# Swapping side chains on a minibinder for an archaeal target

An arginine stands out from a helix rich in leucine and isoleucine, putting a positive charge amid greasy side chains. It belongs to our target, an archaeal protein annotated as Sjögren's syndrome/scleroderma autoantigen 1, and facing it is a helical minibinder of 94 residues.

Target sequence: MREENIRKMSNALLSGATMLAESCPKCNAPLFRFPDGSIKCVACGWVPEGKTEKERNLGKGKGDYPLIYNSLRDLSYKSILKAIEVAQKSDDINLALQLIDRSLSILLKLKELGEL

Starting binder: GDELEAKFLLAWQEFAEPLLDYLIALKKGGKPTPDPEELFERFIRLMEKPFEEESEELRERFRALPARMPGASAANLALKQQVFAEAFERLREQ

Computed backbone of the complex, before any changes:
Amino acid sequence: MREENIRKMSNALLSGATMLAESCPKCNAPLFRFPDGSIKCVACGWVPEGKTEKERNLGKGKGDYPLIYNSLRDLSYKSILKAIEVAQKSDDINLALQLIDRSLSILLKLKELGEL
Amino acid sequence: GDELEAKFLLAWQEFAEPLLDYLIALKKGGKPTPDPEELFERFIRLMEKPFEEESEELRERFRALPARMPGASAANLALKQQVFAEAFERLREQ
């Protein structure tokens, strides 16, 4: 689901949509405004039903810390796997060590947040 | 290649650390710094360097993407980076 949502959002950008500051009240993903003026959540399909953006305030301000934390856990995982590949090929041991060191720092900070 | 992807991941990690420090400070009730929009602008600058040798068309499309991602908040910074990176990879494949 998360990787498919990133793909859907990137597709929206490439077709000319604008990523809004407001978040979907259902899944907390950012909303998009498309060139035809429509606003929707590309992750879950939610659409606003009110007359104005003001009347749809329920999703704004809740934040989406789960998506941030999921992304950072995924980043750390991908970085460790990449470091292993770099080290196995012996192309750049310093780069592999940097990737591992940064991944561990990120994981420790996620643990401090209670999100590991 | 592999080294380019690794350098992208390292740049993303360099962005993620101060973002996490921001979130930790926010959870503890402090006044978090730096500003999330400043963090995102730093990330964009870090990402532009790998593309200096790409075609002018690709560089211009790259530069246009941030203008359609206005309004940074702590909640969406990591997601904005992932969406940006995915959009860039698709542009490169064309």
């Amino acid at each position: 689901m998360r990787e498919e949502n990133i793909r859907k959002m990137s597709n929206a950008l490439l077709s000319g949509a604008t990523m809004l500051a407001e978040s979907c009240p259902k899944c907390n993903a950012p909303l998009f405004r498309f060139p035809d003026g429509s606003i929707k959540c590309v992750a879950c399909g939610w659409v606003p039903e009110g007359k104005t953006e003001k009347e749809r305030n329920l999703g704004k301000g809740k934040g989406d810390y789960p998506l941030i934390y999921n992304s950072l856990r995924d980043l750390s995982y991908k970085s460790i796997l990449k470091a292993i590949e770099v080290a196995q090929k012996s192309d750049d041991i310093n780069l592999a060590l940097q990737l591992i060191d940064r991944s561990l720092s990120i994981l420790l900070k996620l643990k401090e947040l209670g999100e590991l | 290649g592999d080294e380019l992807e690794a350098k992208f991941l390292l740049a993303w990690q360099e962005f993620a650390e101060p973002l996490l420090d921001y979130l930790i400070a926010l959870k503890k009730g402090g006044k978090p710094t730096p500003d999330p929009e400043e963090l995102f602008e730093r990330f964009i600058r870090l990402m532009e360097k790998p593309f200096e040798e790409e075609s002018e068309e690709l560089r211009e499309r790259f530069r246009a993407l941030p203008a359609r991602m206005p309004g940074a908040s702590a909640a969406n910074l990591a997601l904005k980076q992932q969406v940006f990176a995915e959009a860039f990879e698709r542009l490169r494949e064309q």

The structures and binding effects here may look plausible, but all are computed and none is measured.

The binder's first helix lies along the target's Arg102 and Lys109, while its third and fourth helices cover the region from the target's Ile6 to Met19. Every swap is in the binder, and each candidate is compared with the parent, meaning the best design so far.

## Candidate 1: E14R

With E14R, the binder is predicted to bind much more weakly. Glu14, on its first helix, forms a salt bridge with the target's Arg102. An arginine here would probably turn attraction into repulsion, though the new complex is too uncertain to read contacts from.

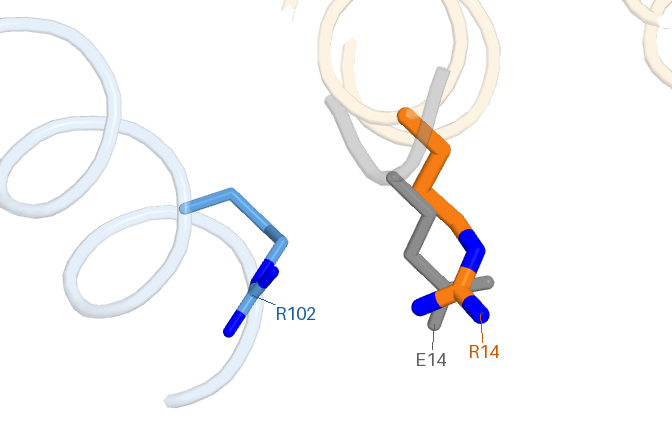
The E14R swap beside Arg102, with the old side chain in gray, the new one in orange and the target's residues in blue. Only one of the repeated predictions is pictured each time, with dashes for its possible hydrogen bonds; the description keeps to bonds found in a majority of the models.

## Candidate 2: L65V, P70R, A72S

Together, L65V, P70R and A72S are predicted to tighten binding. On the binder's third helix, Val65 keeps leucine's contact with the target's Leu13, while Arg70 gives up proline's contact with the target's Thr18. In the following loop, Ser72 rests against the target's Met19, where alanine had no lasting partner. No swap can be credited alone, and all three carry forward.

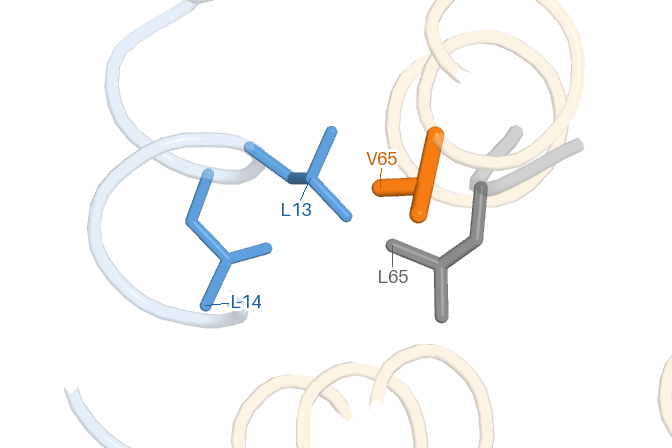
L65V near the target's Leu13 and Leu14.

## Candidate 3: A75K, V83L, F88Y

This candidate carries A75K, V83L and F88Y and is predicted to bind more weakly. The binder's loop residue Lys75 gains a hydrogen bond to the target's Ser23. Leu83 keeps most of valine's hydrophobic partners but loses the target's Ser10, and position 88 stays out of the interface. Leucine may fit less well, but the contacts identify no clear cause.

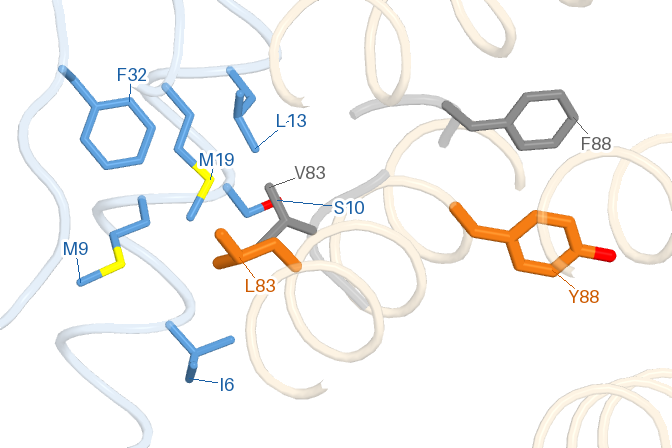
V83L and F88Y, with the target's Ile6, Met9, Ser10, Leu13, Met19 and Phe32.

## Candidate 4: A75S, A87L, R90K

Combining A75S, A87L and R90K weakens predicted binding. Ser75 only grazes the target loop around Gly63. On the binder's fourth helix, Leu87 trades the target's Ser10 for Leu13, and Lys90 adds hydrogen bonds to the target's Ser10 and Arg7 backbone. Leucine could be too bulky for an alanine's place, although that swap is not isolated.

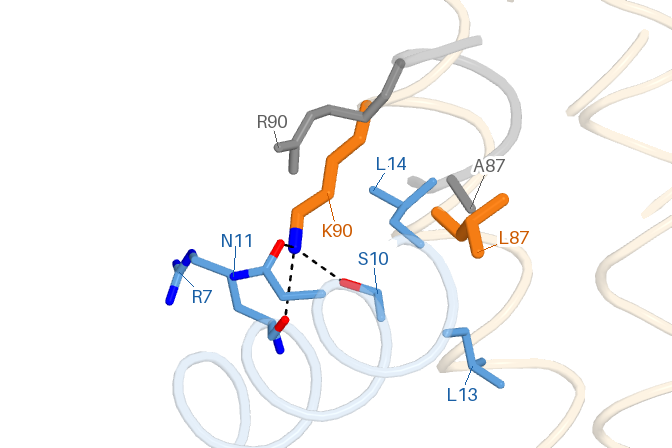
R90K and A87L by the target's Arg7, Ser10, Asn11, Leu13 and Leu14, with the old binder laid onto the new pose.

## Candidate 5: K28L, E86S, R90K

K28L, E86S and R90K leave predicted binding about the same, so the parent stays. Leu28 loses the salt bridge to the target's Glu112. Ser86 replaces glutamate's broader packing with a hydrogen bond to the target's Ser10, and Lys90 makes the same hydrogen bonds as in candidate 4. Gains and losses may cancel.

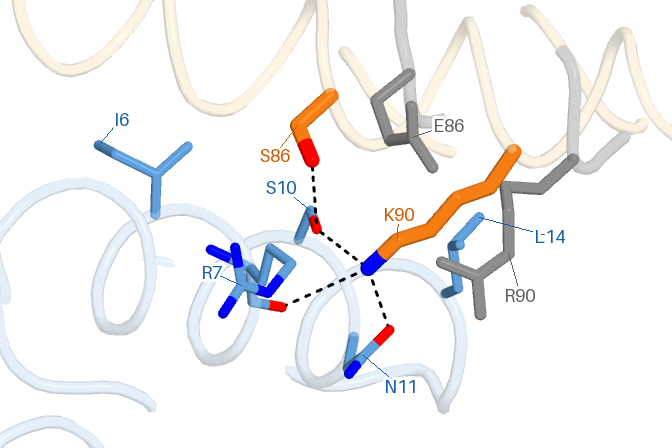
R90K and E86S near the target's Ile6, Arg7, Ser10, Asn11 and Leu14, with the old binder overlaid on the new pose.

## Candidate 6: L9E

L9E makes little difference to predicted binding and is not kept. The binder's Leu9 leans on the target's Lys82, whereas glutamate hydrogen-bonds to the target's Ser79. The binder's Gln13 loses its own bond to that serine, so the exchange may simply be even.

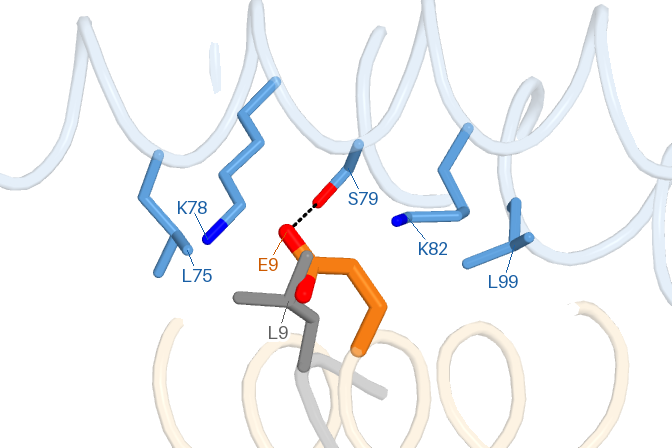
L9E among the target's Leu75, Lys78, Ser79, Lys82 and Leu99.

## Candidate 7: Q82L

The Q82L candidate is predicted to bind more tightly. Gln82, on the binder's fourth helix, touches only the target's Ile6. Leucine keeps that contact and also reaches the target's Ile68, Ser71, Leu72 and Leu75. This largely hydrophobic patch probably suits a nonpolar side chain better than an amide, which costs more to take out of water. Leu82 joins the parent.

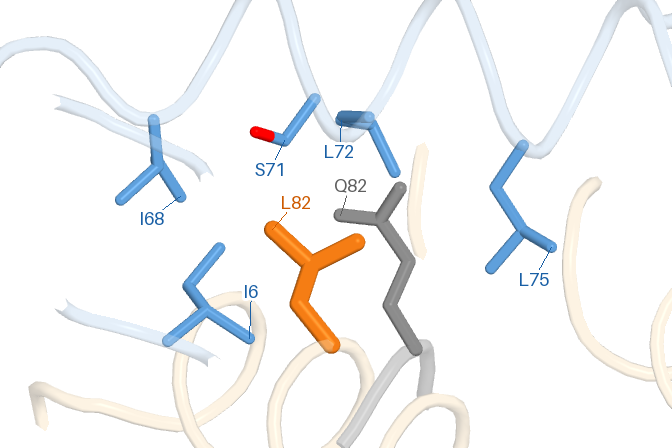
Q82L with the target's Ile6, Ile68, Ser71, Leu72 and Leu75, the old binder superimposed on the new pose.

## Candidate 8: S72M

After S72M, predicted binding is far weaker. Serine and methionine both touch the target's Met19, so the contacts do not explain the drop. One possibility is that this binder loop has room only for a small residue.

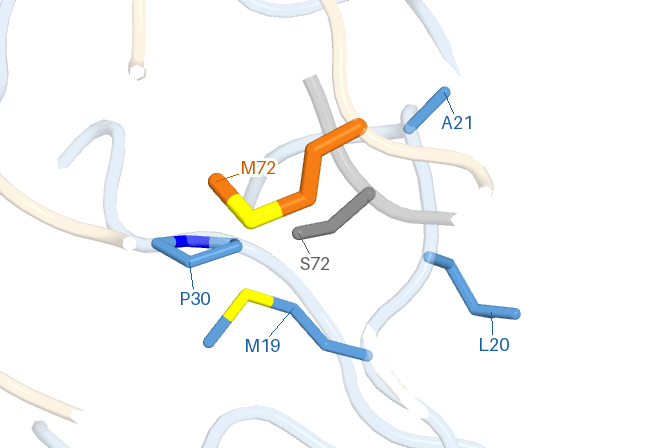
S72M next to the target's Met19, Leu20, Ala21 and Pro30.

## Candidate 9: K28M

K28M gives a binder that is predicted to bind more weakly. Lys28, at the end of the first helix, pairs with the target's Glu112, which the uncharged methionine hardly reaches. The lost salt bridge is the likely cost. Candidate 5 loses it too, but its other swaps may compensate.

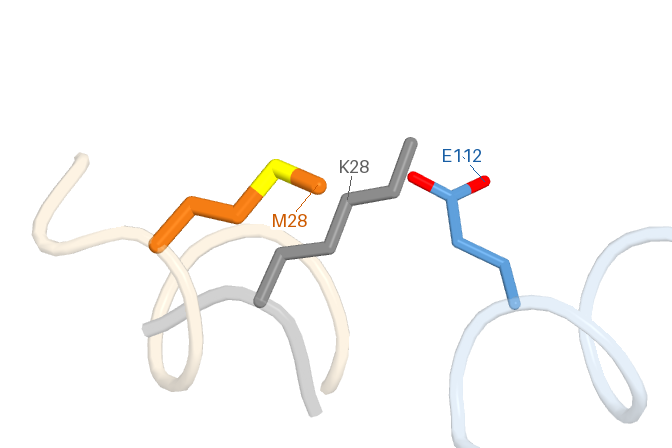
K28M opposite the target's Glu112.

## Candidate 10: L23F

Predicted binding weakens with L23F. The ring keeps leucine's contact with the target's Leu113 and adds the target's Leu72, but the binder's Trp12 and Leu82 both lose touch with Leu72. The larger side chain may be displacing useful packing.

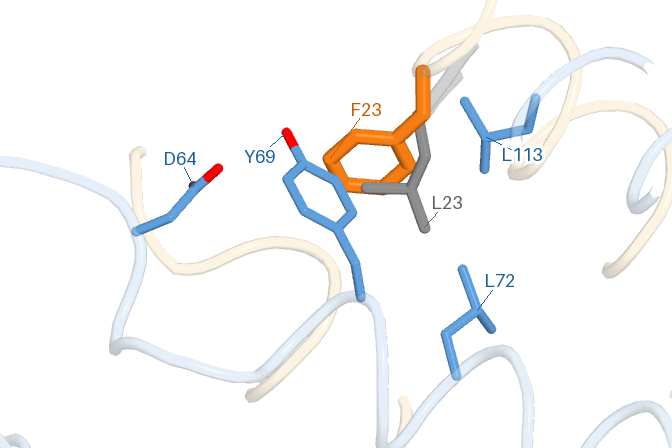
L23F amid the target's Asp64, Tyr69, Leu72 and Leu113.

## Candidate 11: E14G

The binder with E14G is predicted to bind more weakly. In this parent Glu14 only brushes the target's Arg102, as does glycine, so direct contacts say little. Glycine may destabilize the helix and forfeit longer-range attraction, which would fit the larger loss when candidate 1 reverses the charge.

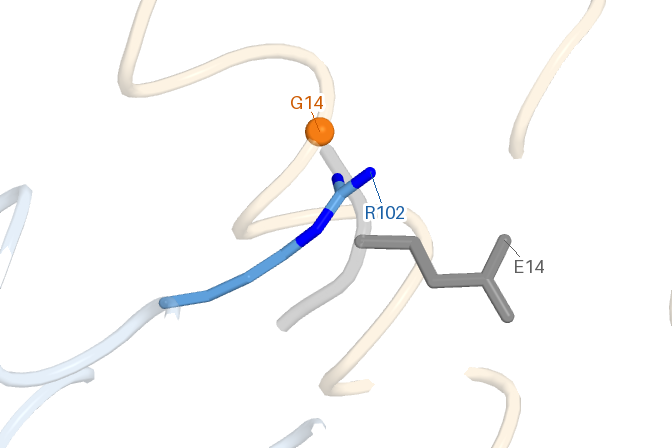
E14G beside the target's Arg102.

## Candidate 12: L23V, S73K, L82N

L23V, S73K and L82N together are predicted to bind far more weakly, with no reliable placement on the target. In the parent, Leu23 meets the target's Leu113, Ser73 skims its Leu20 and Ala21, and Leu82 fills the patch from candidate 7. Returning an amide to that patch is a reasonable suspect, though any of the swaps could contribute.

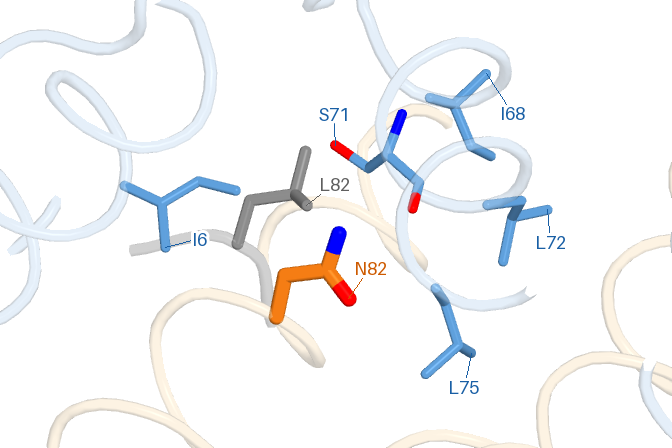
L82N with the target's Ile6, Ile68, Ser71, Leu72 and Leu75.

## Candidate 13: E17N, L20P, L79I

Weaker binding is predicted for E17N, L20P and L79I. Asn17 loses glutamate's hydrogen bond to the target's Ser105 and its contact with Arg102. Pro20, a likely helix breaker, lets go of the target's Ile106 and Leu110 while reaching Leu72. Ile79 keeps the target's Pro30 but drops Met9 and Tyr65. Each could play a part.

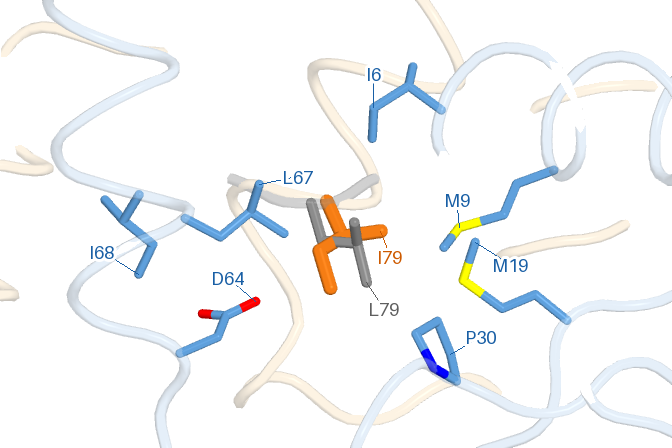
L79I near the target's Ile6, Met9, Met19, Pro30, Leu67 and Ile68.

## Candidate 14: W12S, Q13A, V83N

With W12S, Q13A and V83N, the candidate is predicted to bind much more weakly, and in a different pose. Of tryptophan's broad footprint on the target, Ser12 retains only Leu75. Ala13 cannot make glutamine's hydrogen bond to the target's Ser103, and Asn83 leaves the target's Met9 and Ser10. Both main binder helices lose grip, which may explain the move.

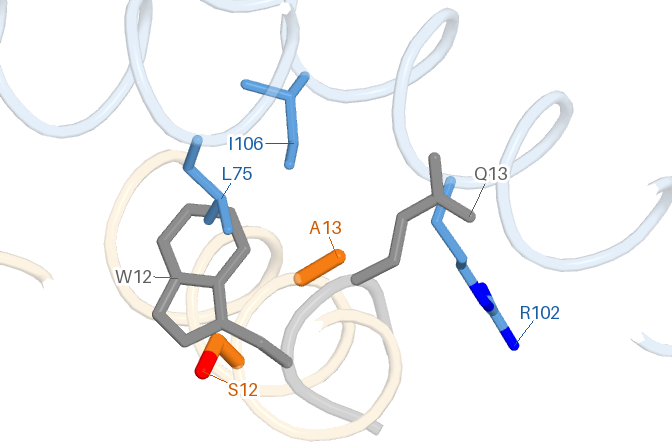
Q13A and W12S with the target's Leu75, Arg102 and Ile106, the old binder laid onto the new pose.

## Candidate 15: R68N, K80M, V83Y

The trio R68N, K80M and V83Y is predicted to bind more weakly. The binder's Arg68 hydrogen-bonds to the target backbone at Leu13 and Met19, while Asn68 holds no lasting contact. Met80 loses lysine's contact with the target's Met19, and Tyr83 meets the target's Ile6 instead of Met9 and Ser10. The pose shifts, perhaps from lost anchoring or tyrosine's bulk.

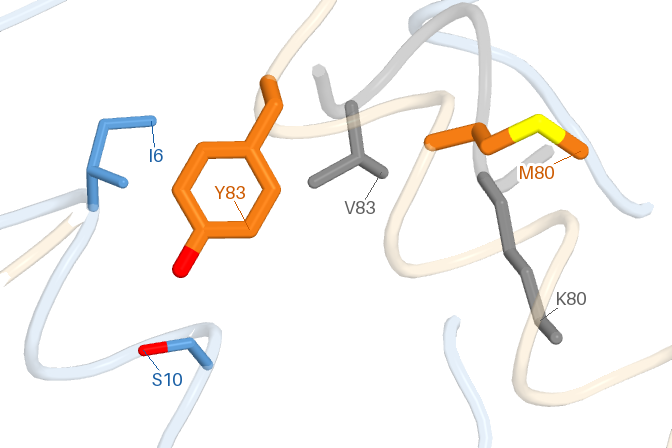
V83Y and K80M with the target's Ile6 and Ser10, the old binder overlaid on the new pose.

## Candidate 16: L79Y

L79Y is predicted to make the binder hold more tightly. Leu79, on the fourth helix, touches the target's Met9, Pro30 and Tyr65. Tyrosine gives up Tyr65, keeps the others and adds the target's Ile6, Ala29 and Leu67. Its broad ring seems to span this nonpolar surface better, and it carries forward.

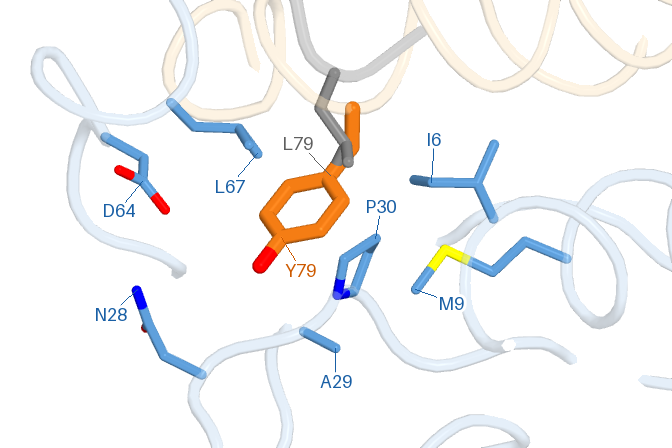
L79Y among the target's Ile6, Met9, Asn28, Ala29, Pro30, Asp64 and Leu67.

## Candidate 17: D2L, L9E, A75K

For D2L, L9E and A75K, the prediction is much weaker binding. Leu2 touches the target's Glu85, Val86 and Lys89 but forfeits aspartate's salt bridges to Lys82 and Lys89. Glu9 again bonds to the target's Ser79, and Lys75 loses alanine's contact with the target's Lys62. Since L9E is neutral on an earlier parent, the other swaps are likelier causes.

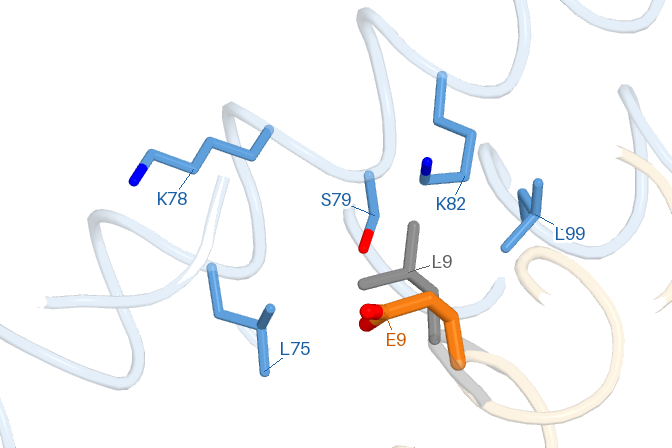
L9E beside the target's Leu75, Lys78, Ser79, Lys82 and Leu99.

## What this target wants

The best design is candidate 16, which carries L65V, P70R, A72S, Q82L and L79Y. It is predicted to bind far more tightly than the starting binder, with a confidently modelled interface.

Final binder: GDELEAKFLLAWQEFAEPLLDYLIALKKGGKPTPDPEELFERFIRLMEKPFEEESEELRERFRAVPARMRGSSAANLAYKQLVFAEAFERLREQ

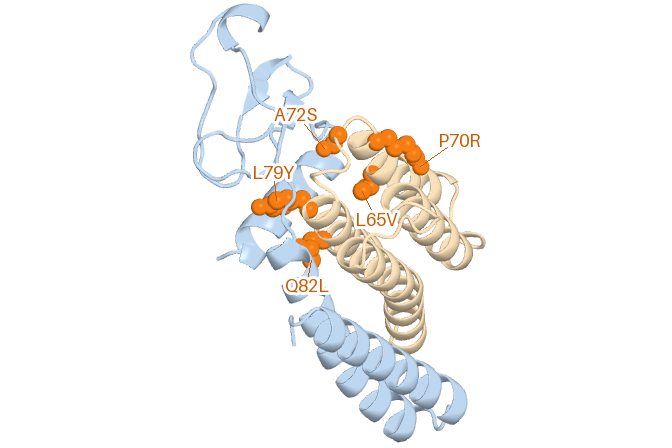
The whole final complex, with the target in pale blue, the binder in pale orange and the side chains that differ from the start as orange spheres.

The predictions favor hydrophobic coverage from the binder's fourth helix: tyrosine at 79 against the target's Met9, Pro30 and Leu67, and leucine at 82 by the target's Ile6 and Ser71. Each helps as a single swap. Elsewhere in the binder, Leu23 and Ser72 fare better than the larger residues tried.

Along the first helix, they favor complementary charge, with the binder's Glu14 facing the target's Arg102 and its Lys28 facing the target's Glu112. The binder's Asp2, Trp12, Gln13, Glu17, Leu20, Arg68 and Val83 also carry the interface and look worth keeping, as does a small residue at 75, though these are changed only in combinations.

The predictions argue against a positive charge or glycine at binder position 14 and extra bulk at 23 or 72. Less directly, they disfavor a polar residue at 82 and proline within the first helix.